User: The target is a DUF4468 domain-containing protein from Hymenobacter.

Target sequence: MNKLLFALALLYTAPVAQAQAQPAKATAKSSALPVDPDTGLVAYTGVVEVPGALQAHLYTRAAAWVAEHYPAATSAVQDKETGKLIVQGTAYPRAPAGFASSVTYTLSLYVKEGKYKYDFTGFRHEAKAGDDVGLGAFENEKVGNALTRDVLQKPWNGIRAETAAQVQRLIVSLAAAMNGAKDKSDF

Starting minibinder: QRRRRRKLTPEEKRELERMARYIKRILDRQEAFLESGGEFTEDEEEFYQAAKDLYRELQRRLQQ

Folding the sequences together gives this model.
Amino acid sequence: MNKLLFALALLYTAPVAQAQAQPAKATAKSSALPVDPDTGLVAYTGVVEVPGALQAHLYTRAAAWVAEHYPAATSAVQDKETGKLIVQGTAYPRAPAGFASSVTYTLSLYVKEGKYKYDFTGFRHEAKAGDDVGLGAFENEKVGNALTRDVLQKPWNGIRAETAAQVQRLIVSLAAAMNGAKDKSDF
Amino acid sequence: QRRRRRKLTPEEKRELERMARYIKRILDRQEAFLESGGEFTEDEEEFYQAAKDLYRELQRRLQQ
């Protein structure tokens, strides 16, 4: 089902390395961000099984991963006994030149015997420098008013999409860390 | 039915001033980048031109 660009590349593109396109339907329409149905807020959440892993080992892996990826952040919660880590993160999505590109969010990690839960929430575009005003919460799909929307909407869509891509890479990176800490050091 | 714009309320004027300052700071950073020898991609150039056009329009409305 993942035959992406075969037909489209043959029609109109030179045989360049990036003649990739056309997705599965769900992927093609993913301009809307995932929303928690209970809160109505943008959220990237999941529960991941790690069979056989002890809670203490998962917590150690999660804490190491957080320290690596959020070295400047002050963790809001570090509770090994309950397996809870909460940290305030900042993403720097690529944005047009001159546009401030700082997005804040909260990462909550919960570890238990044999599994963990992650929750990225509270996405807000902030001004990076001085007295600029950010574009606000990611729940706002449209930005600006009748005068400014045509100028601001494309950068806004790009910031949201690039942030989402960075979060997905963090989710993948976290999964690798939670699975692999036990294998190579055990020698 | 006339489609002319009405005079701005004080609140509308304040919002337009805020927008104009925001766009101006973006333009100042873009122009500093160019002055330092930077080059825009096509998407960045498009945004730069749109931002300049918007700033002019905001200034025009604020002078009405």
């Amino acid at each position: 089902m993942n035959k992406l660009l075969f037909a489209l590349a043959l029609l109109y593109t030179a045989p360049v390395a990036q003649a990739q396109a056309q997705p599965a339907k769900a992927t093609a329409k993913s301009s809307a961000l995932p929303v928690d149905p209970d809160t109505g807020l943008v959220a990237y959440t999941g529960v991941v099984e790690v069979p056989g892993a002890l809670q203490a080992h998962l917590y150690t892996r999660a804490a190491a991963w957080v320290a690596e990826h959020y070295p400047a952040a002050t963790s809001a919660v570090q509770d090994k006994e309950t397996g809870k880590l909460i940290v305030q993160g900042t993403a720097y999505p690529r944005a047009p030149a001159g546009f401030a590109s700082s997005v804040t969010y909260t990462l909550s990690l919960y570890v238990k015997e044999g599994k963990y839960k992650y929750d990225f929430t509270g996405f807000r575009h902030e001004a990076k420098a001085g007295d600029d005003v950010g574009l606000g919460a990611f729940e706002n799909e449209k930005v600006g008013n009748a005068l400014t929307r045509d100028v601001l909407q494309k950068p806004w869509n790009g910031i949201r999409a690039e942030t989402a891509a960075q979060v997905q890479r963090l989710i993948v990176s976290l999964a690798a860390a939670m699975n692999g800490a036990k294998d190579k050091s055990d020698f | 039915q006339r489609r002319r714009r009405r005079k701005l309320t004080p609140e509308e004027k304040r919002e337009l001033e805020r927008m104009a300052r925001y766009i101006k700071r973006i333009l100042d950073r873009q122009e500093a980048f160019l002055e330092s020898g930077g080059e825009f991609t096509e998407d960045e150039e498009e945004f730069y031109q749109a931002a300049k056009d918007l700033y002019r329009e905001l200034q025009r409305r604020l002078q009405q």

Reply: All structures and binding outcomes here are computed, and none has been checked by experiment.

User: Give a verdict on A51S in the binder: tighter, looser, or the same?

Reply: Tighter, by prediction, so it enters the working design. On the binder's second helix, Ala51 only grazes target Val151, as does serine, while binder Phe40 loses contact with target Ala97. These contacts don't explain the gain.

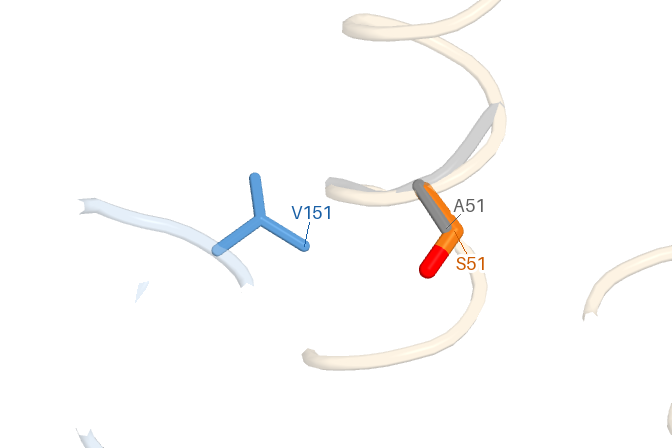
A51S beside target Val151, with the old binder laid onto the new pose (old side chain gray, new orange, target blue). Each close-up shows one of several predicted models, with close polar atoms joined by dashes; the discussion ignores those that don't recur across predictions.

User: What happens to binding if we go with S51D?

Reply: Predicted binding gets much weaker. Serine brushes target Val151, but the aspartate variant cannot be placed reliably. A charge beside a hydrophobic side chain may be costly. Ser51 stays.

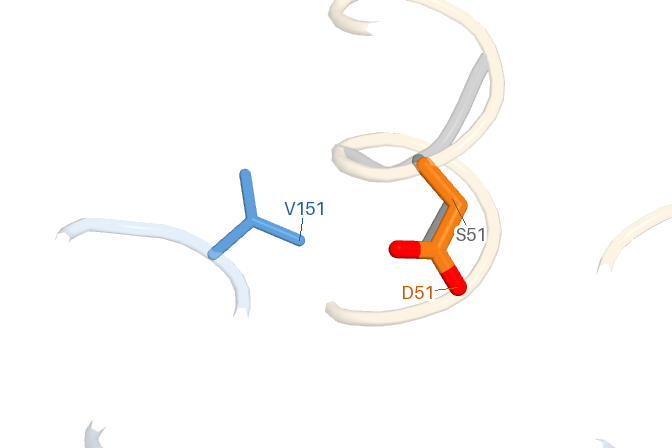
S51D near target Val151, with the variant laid onto the earlier design's pose.

User: Do M19S and R25N together weaken binding?

Reply: No, they are predicted to strengthen it, and both first-helix substitutions are kept. Binder Met19 lies against target Asn145 and Thr148, whereas serine hydrogen-bonds to Asn145 and touches Leu147. Binder Arg25 gives up a salt bridge to target Asp131, leaving asparagine skimming Asp132 and Val133. Binder Leu16 and Ile23 now reach target Leu147 and Thr148, respectively. Smaller side chains may let the helix settle closer, though neither substitution can take sole credit.

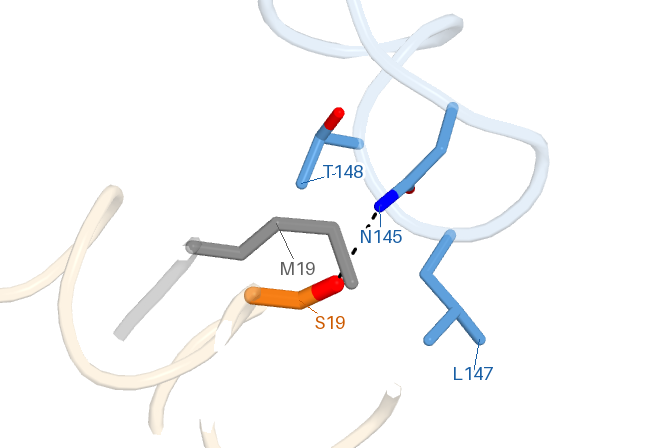
M19S with target Asn145, Leu147 and Thr148.

User: Does the variant with E44L and L54P lose affinity?

Reply: Yes, much of the predicted affinity is lost, so both are dropped. Binder Glu44 rests on target Pro96, and binder Leu54 on target Thr148 and Val151, but the variant has no dependable pose. Proline probably disrupts the second helix, although this trial doesn't isolate it.

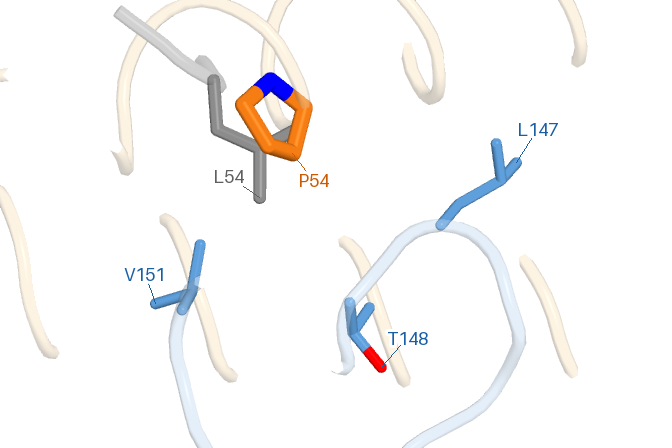
L54P with target Leu147, Thr148 and Val151.

User: Tell me whether S19A, I23V and Q30F together improve affinity.

Reply: No, predicted affinity drops sharply, and no reliable pose emerges. Alanine lacks the hydroxyl of binder Ser19, which bonds to target Asn145. Valine shortens the side chain meeting target Thr148, and phenylalanine puts a ring where binder Gln30 meets target Ala97. Any of these could be responsible, and none is kept.

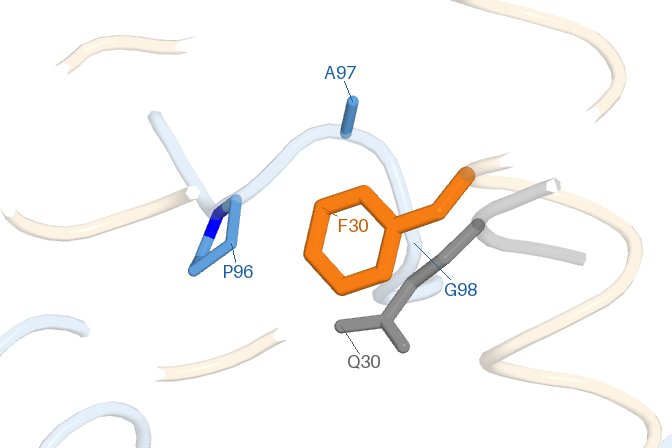
Q30F with target Pro96, Ala97 and Gly98.

User: Give a verdict on R2P, I23M and E44S: tighter, looser, or the same?

Reply: Much tighter in the prediction, and all three join the working design. Binder Ile23 touches target Thr148, while the longer, flexible methionine also reaches Leu152. At binder position 44, packing against target Pro96 gives way to a hydrogen bond with the Ala97 backbone. Binder position 2, in a loop, makes no lasting contact either way.

Elsewhere, binder Asn25 gains hydrogen bonds to target Asp131 and the Gly130 backbone, though some packing along target residues 97 to 99 disappears. The added hydrophobic reach and hydrogen bonds plausibly help, but each substitution's share is unknown.

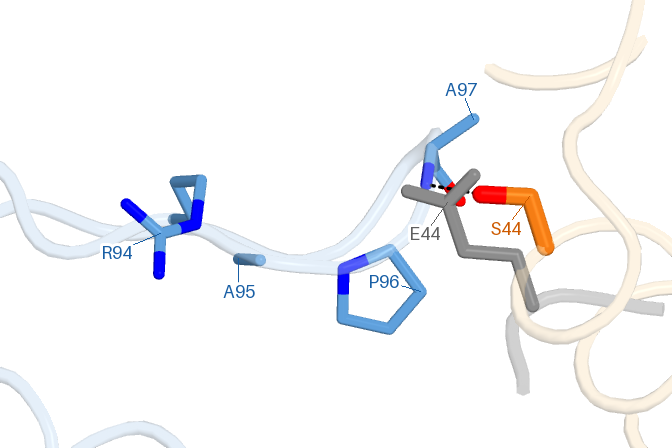
E44S with target Arg94, Ala95, Pro96 and Ala97.

User: What happens if we go with S19K and R21N?

Reply: Modelled binding gets far weaker, so neither is kept. Binder Lys19 lies against target Asn145 and Thr148 without serine's hydrogen bond or its contact with target Leu147. Binder Arg21, on the first helix, forms a salt bridge with target Asp132, whereas asparagine finds no steady partner. Either lost polar link could matter.

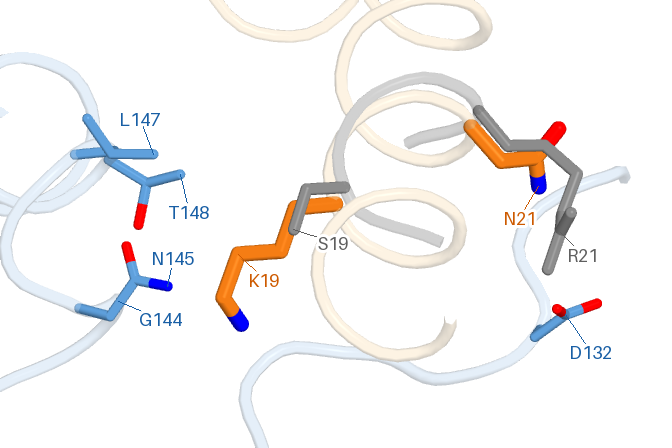
S19K and R21N with target Asp132, Gly144, Asn145, Leu147 and Thr148.

User: Does combining N25G, S44D and S51L weaken binding?

Reply: Yes, greatly, according to the prediction. Glycine removes binder Asn25's hydrogen bonds to target Gly130 and Asp131 and may loosen the helix. Binder Asp44 retains the bond to the target's Ala97 backbone, and binder Leu51 packs against target Val151. That makes glycine a reasonable suspect, without proving it. The working design stands.

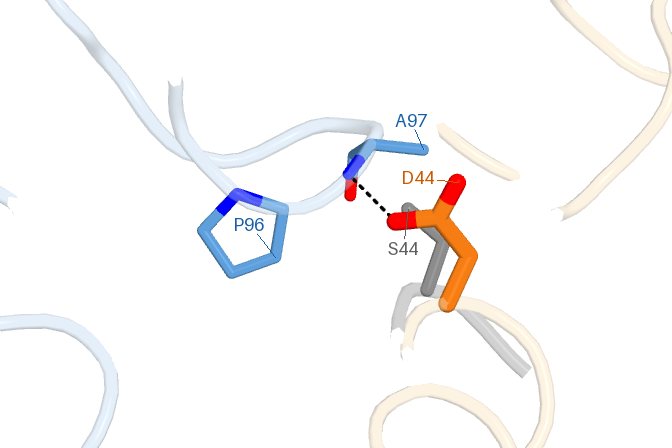
S44D with target Pro96 and Ala97.

User: Does the R61E variant lose affinity?

Reply: Yes, the computed loss is large, so Arg61 stays. Near the end of the binder's second helix, it only brushes target Leu147, and glutamate makes no steady contact. Some distant contacts shift, including loss of binder Asn25's bond to target Gly130, but the local ones don't explain so large an effect.

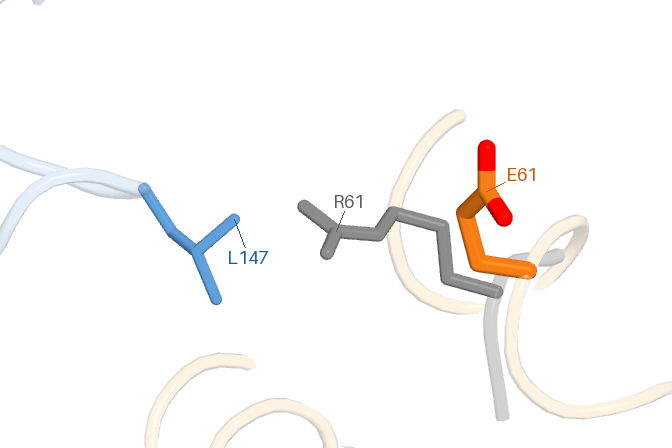
R61E with target Leu147.

User: Tell me whether R29V improves affinity.

Reply: No, predicted affinity drops. From the first helix, binder Arg29 hydrogen-bonds to the target's Gly98 backbone and forms a salt bridge with Asp131, despite lying against the positively charged Lys128. Valine merely rests on target Gly98, and the bridge from binder Arg21 to target Asp132 also goes. Arginine's polar links seem to outweigh any repulsion, and it is retained.

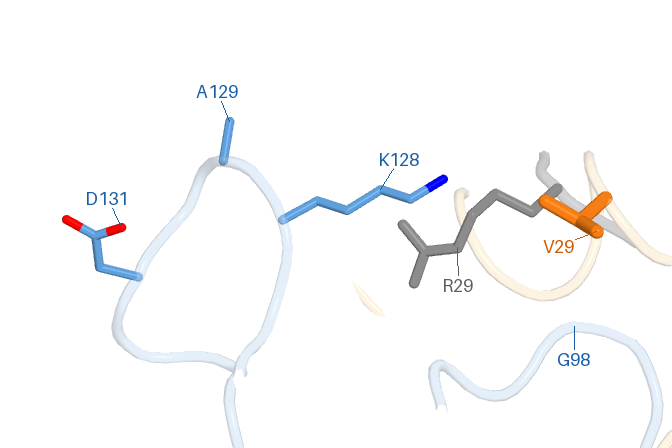
R29V with target Gly98, Lys128, Ala129 and Asp131.

User: Give a verdict on R29H with A50F: tighter, looser, or the same?

Reply: Far looser, as modelled, so both are discarded. Like valine, binder His29 touches target Gly98 without arginine's hydrogen bond or salt bridge. On the second helix, binder Phe50 meets target Val151, which alanine already reaches. Losing arginine probably contributes, and the ring's own effect can't be separated.

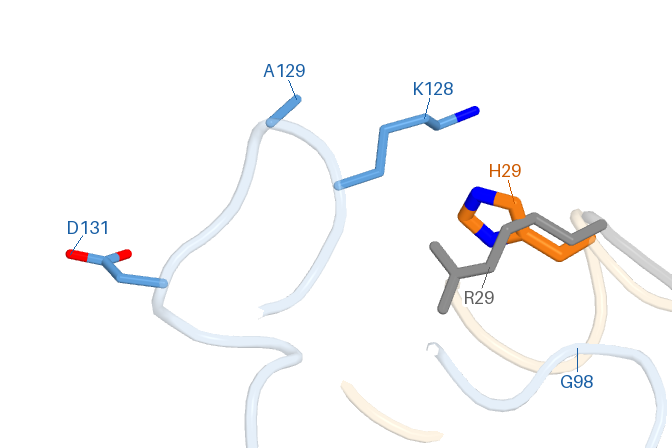
R29H with target Gly98, Lys128, Ala129 and Asp131.

User: What happens to binding with L16W and S51Y?

Reply: It is predicted to get much weaker. Binder Trp16 contacts target Leu147, as leucine does. Binder Tyr51 goes well beyond serine's light touch, packing against target Phe99 and Val151 and hydrogen-bonding to the latter's backbone. However, binder Asp43 loses its salt bridge to target Lys154, and binder Ser44 its bond to target Ala97. Added bulk may displace the second helix. Neither substitution is kept.

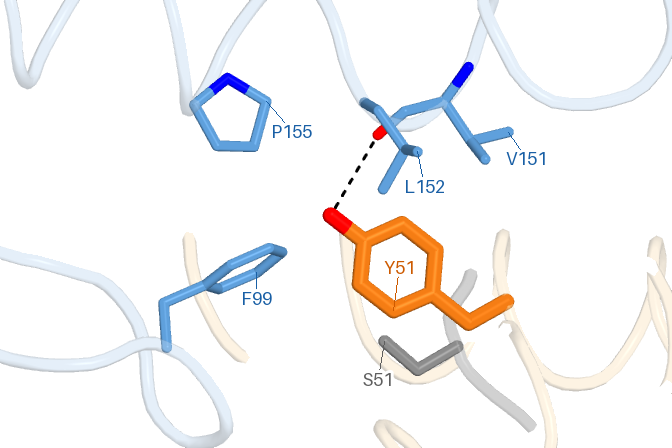
S51Y with target Phe99, Val151, Leu152 and Pro155.

User: Do N25S and R29G weaken binding?

Reply: Yes, the predicted weakening is severe, and both are left out. Binder Ser25 still bonds to target Asp131 but misses the Gly130 backbone. Binder Gly29 hardly reaches target Gly98 and loses all of arginine's polar links. A poorer grip on these target loops, perhaps with a floppier helix, could account for it.

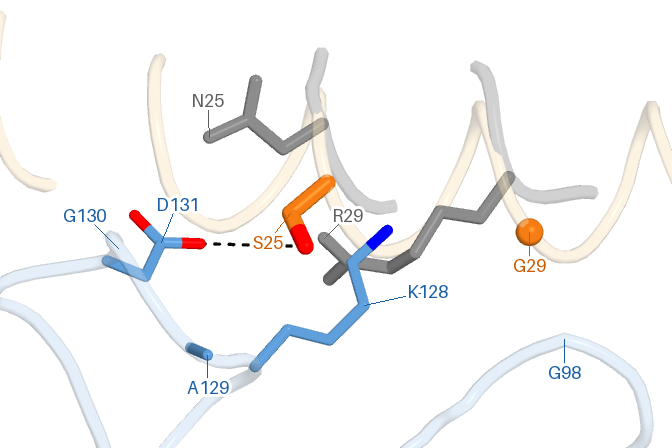
R29G and N25S with target Gly98, Lys128, Ala129, Gly130 and Asp131.

User: Does the D43R variant lose affinity?

Reply: Yes, a large loss is expected. Binder Asp43, early in the second helix, pairs with target Lys154. Arginine breaks that salt bridge and sits near target Arg94, so attraction apparently turns into repulsion. Asp43 stays.

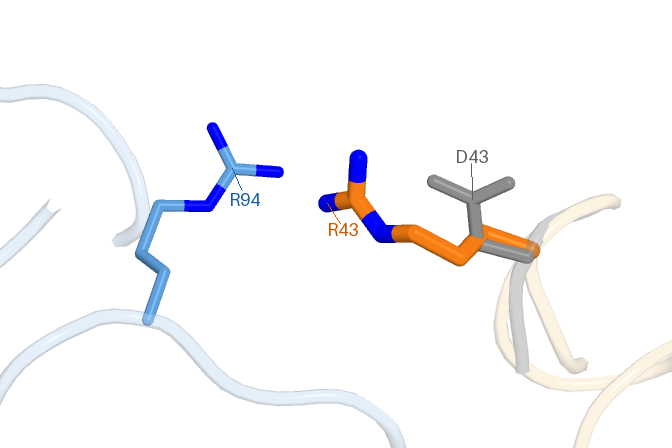
D43R near target Arg94, with the old binder laid onto the new pose.

User: Tell me whether I26L improves affinity.

Reply: No, computed affinity falls steeply, so isoleucine stays. Binder Ile26, on the first helix, rests on target Gly98, and leucine adds target Phe99. Yet binder Arg21 loses its bridge to target Asp132, and binder Asn25 its bond to target Gly130. The different branching may shift the helix against that loop.

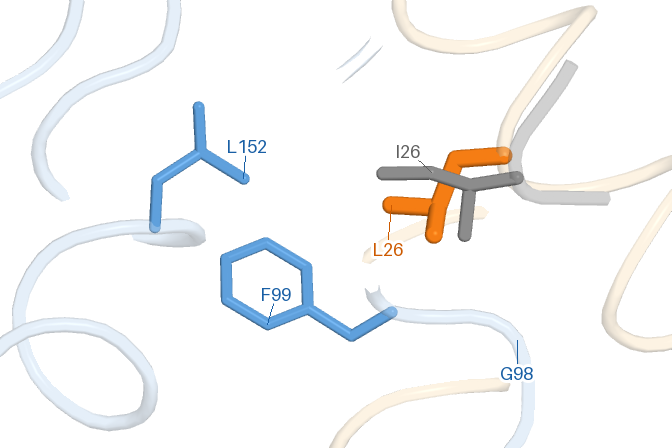
I26L with target Gly98, Phe99 and Leu152.

User: Which design is best overall?

Reply: The working design carrying R2P, M19S, I23M, R25N, E44S and A51S. It is predicted to bind far better than the start, with a confidently modelled interface.

Final sequence: QPRRRRKLTPEEKRELERSARYMKNILDRQEAFLESGGEFTEDSEEFYQASKDLYRELQRRLQQ

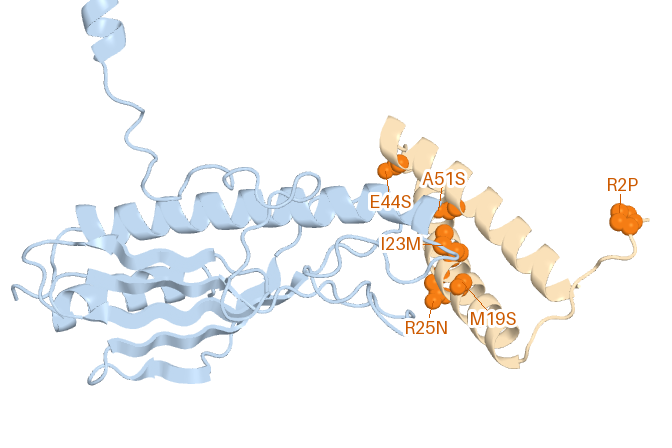
The final complex, with the target pale blue, the binder pale orange and side chains that differ from the start as orange spheres.

User: What does this target want from a binder?

Reply: The predictions favor hydrophobic packing bordered by well-placed polar groups. Binder Leu16, Tyr22, Met23, Ala50 and Leu54 cover target Leu147, Thr148, Val151 and Leu152, while binder Phe47 spans from target Pro96 and Phe99 to Pro155.

Around that core, they favor short hydrogen-bonding side chains, although these arrive in combined trials: binder Ser19 for target Asn145, Asn25 for target Gly130 and Asp131, and Ser44 for the target's Ala97 backbone. Charges are matched, with binder Arg21 and Arg29 facing target Asp132 and Asp131, and binder Asp43 and Glu46 facing target Lys154.

Single substitutions support keeping binder Ile26, Arg29, Asp43, Ser51 and Arg61. The predictions disfavor charge reversal at binder positions 43 and 61, aspartate at 51, valine at 29 and even leucine at 26. Less directly, they argue against proline or glycine within the helices and bulky side chains at 50 or 51, even where the bulk adds contacts.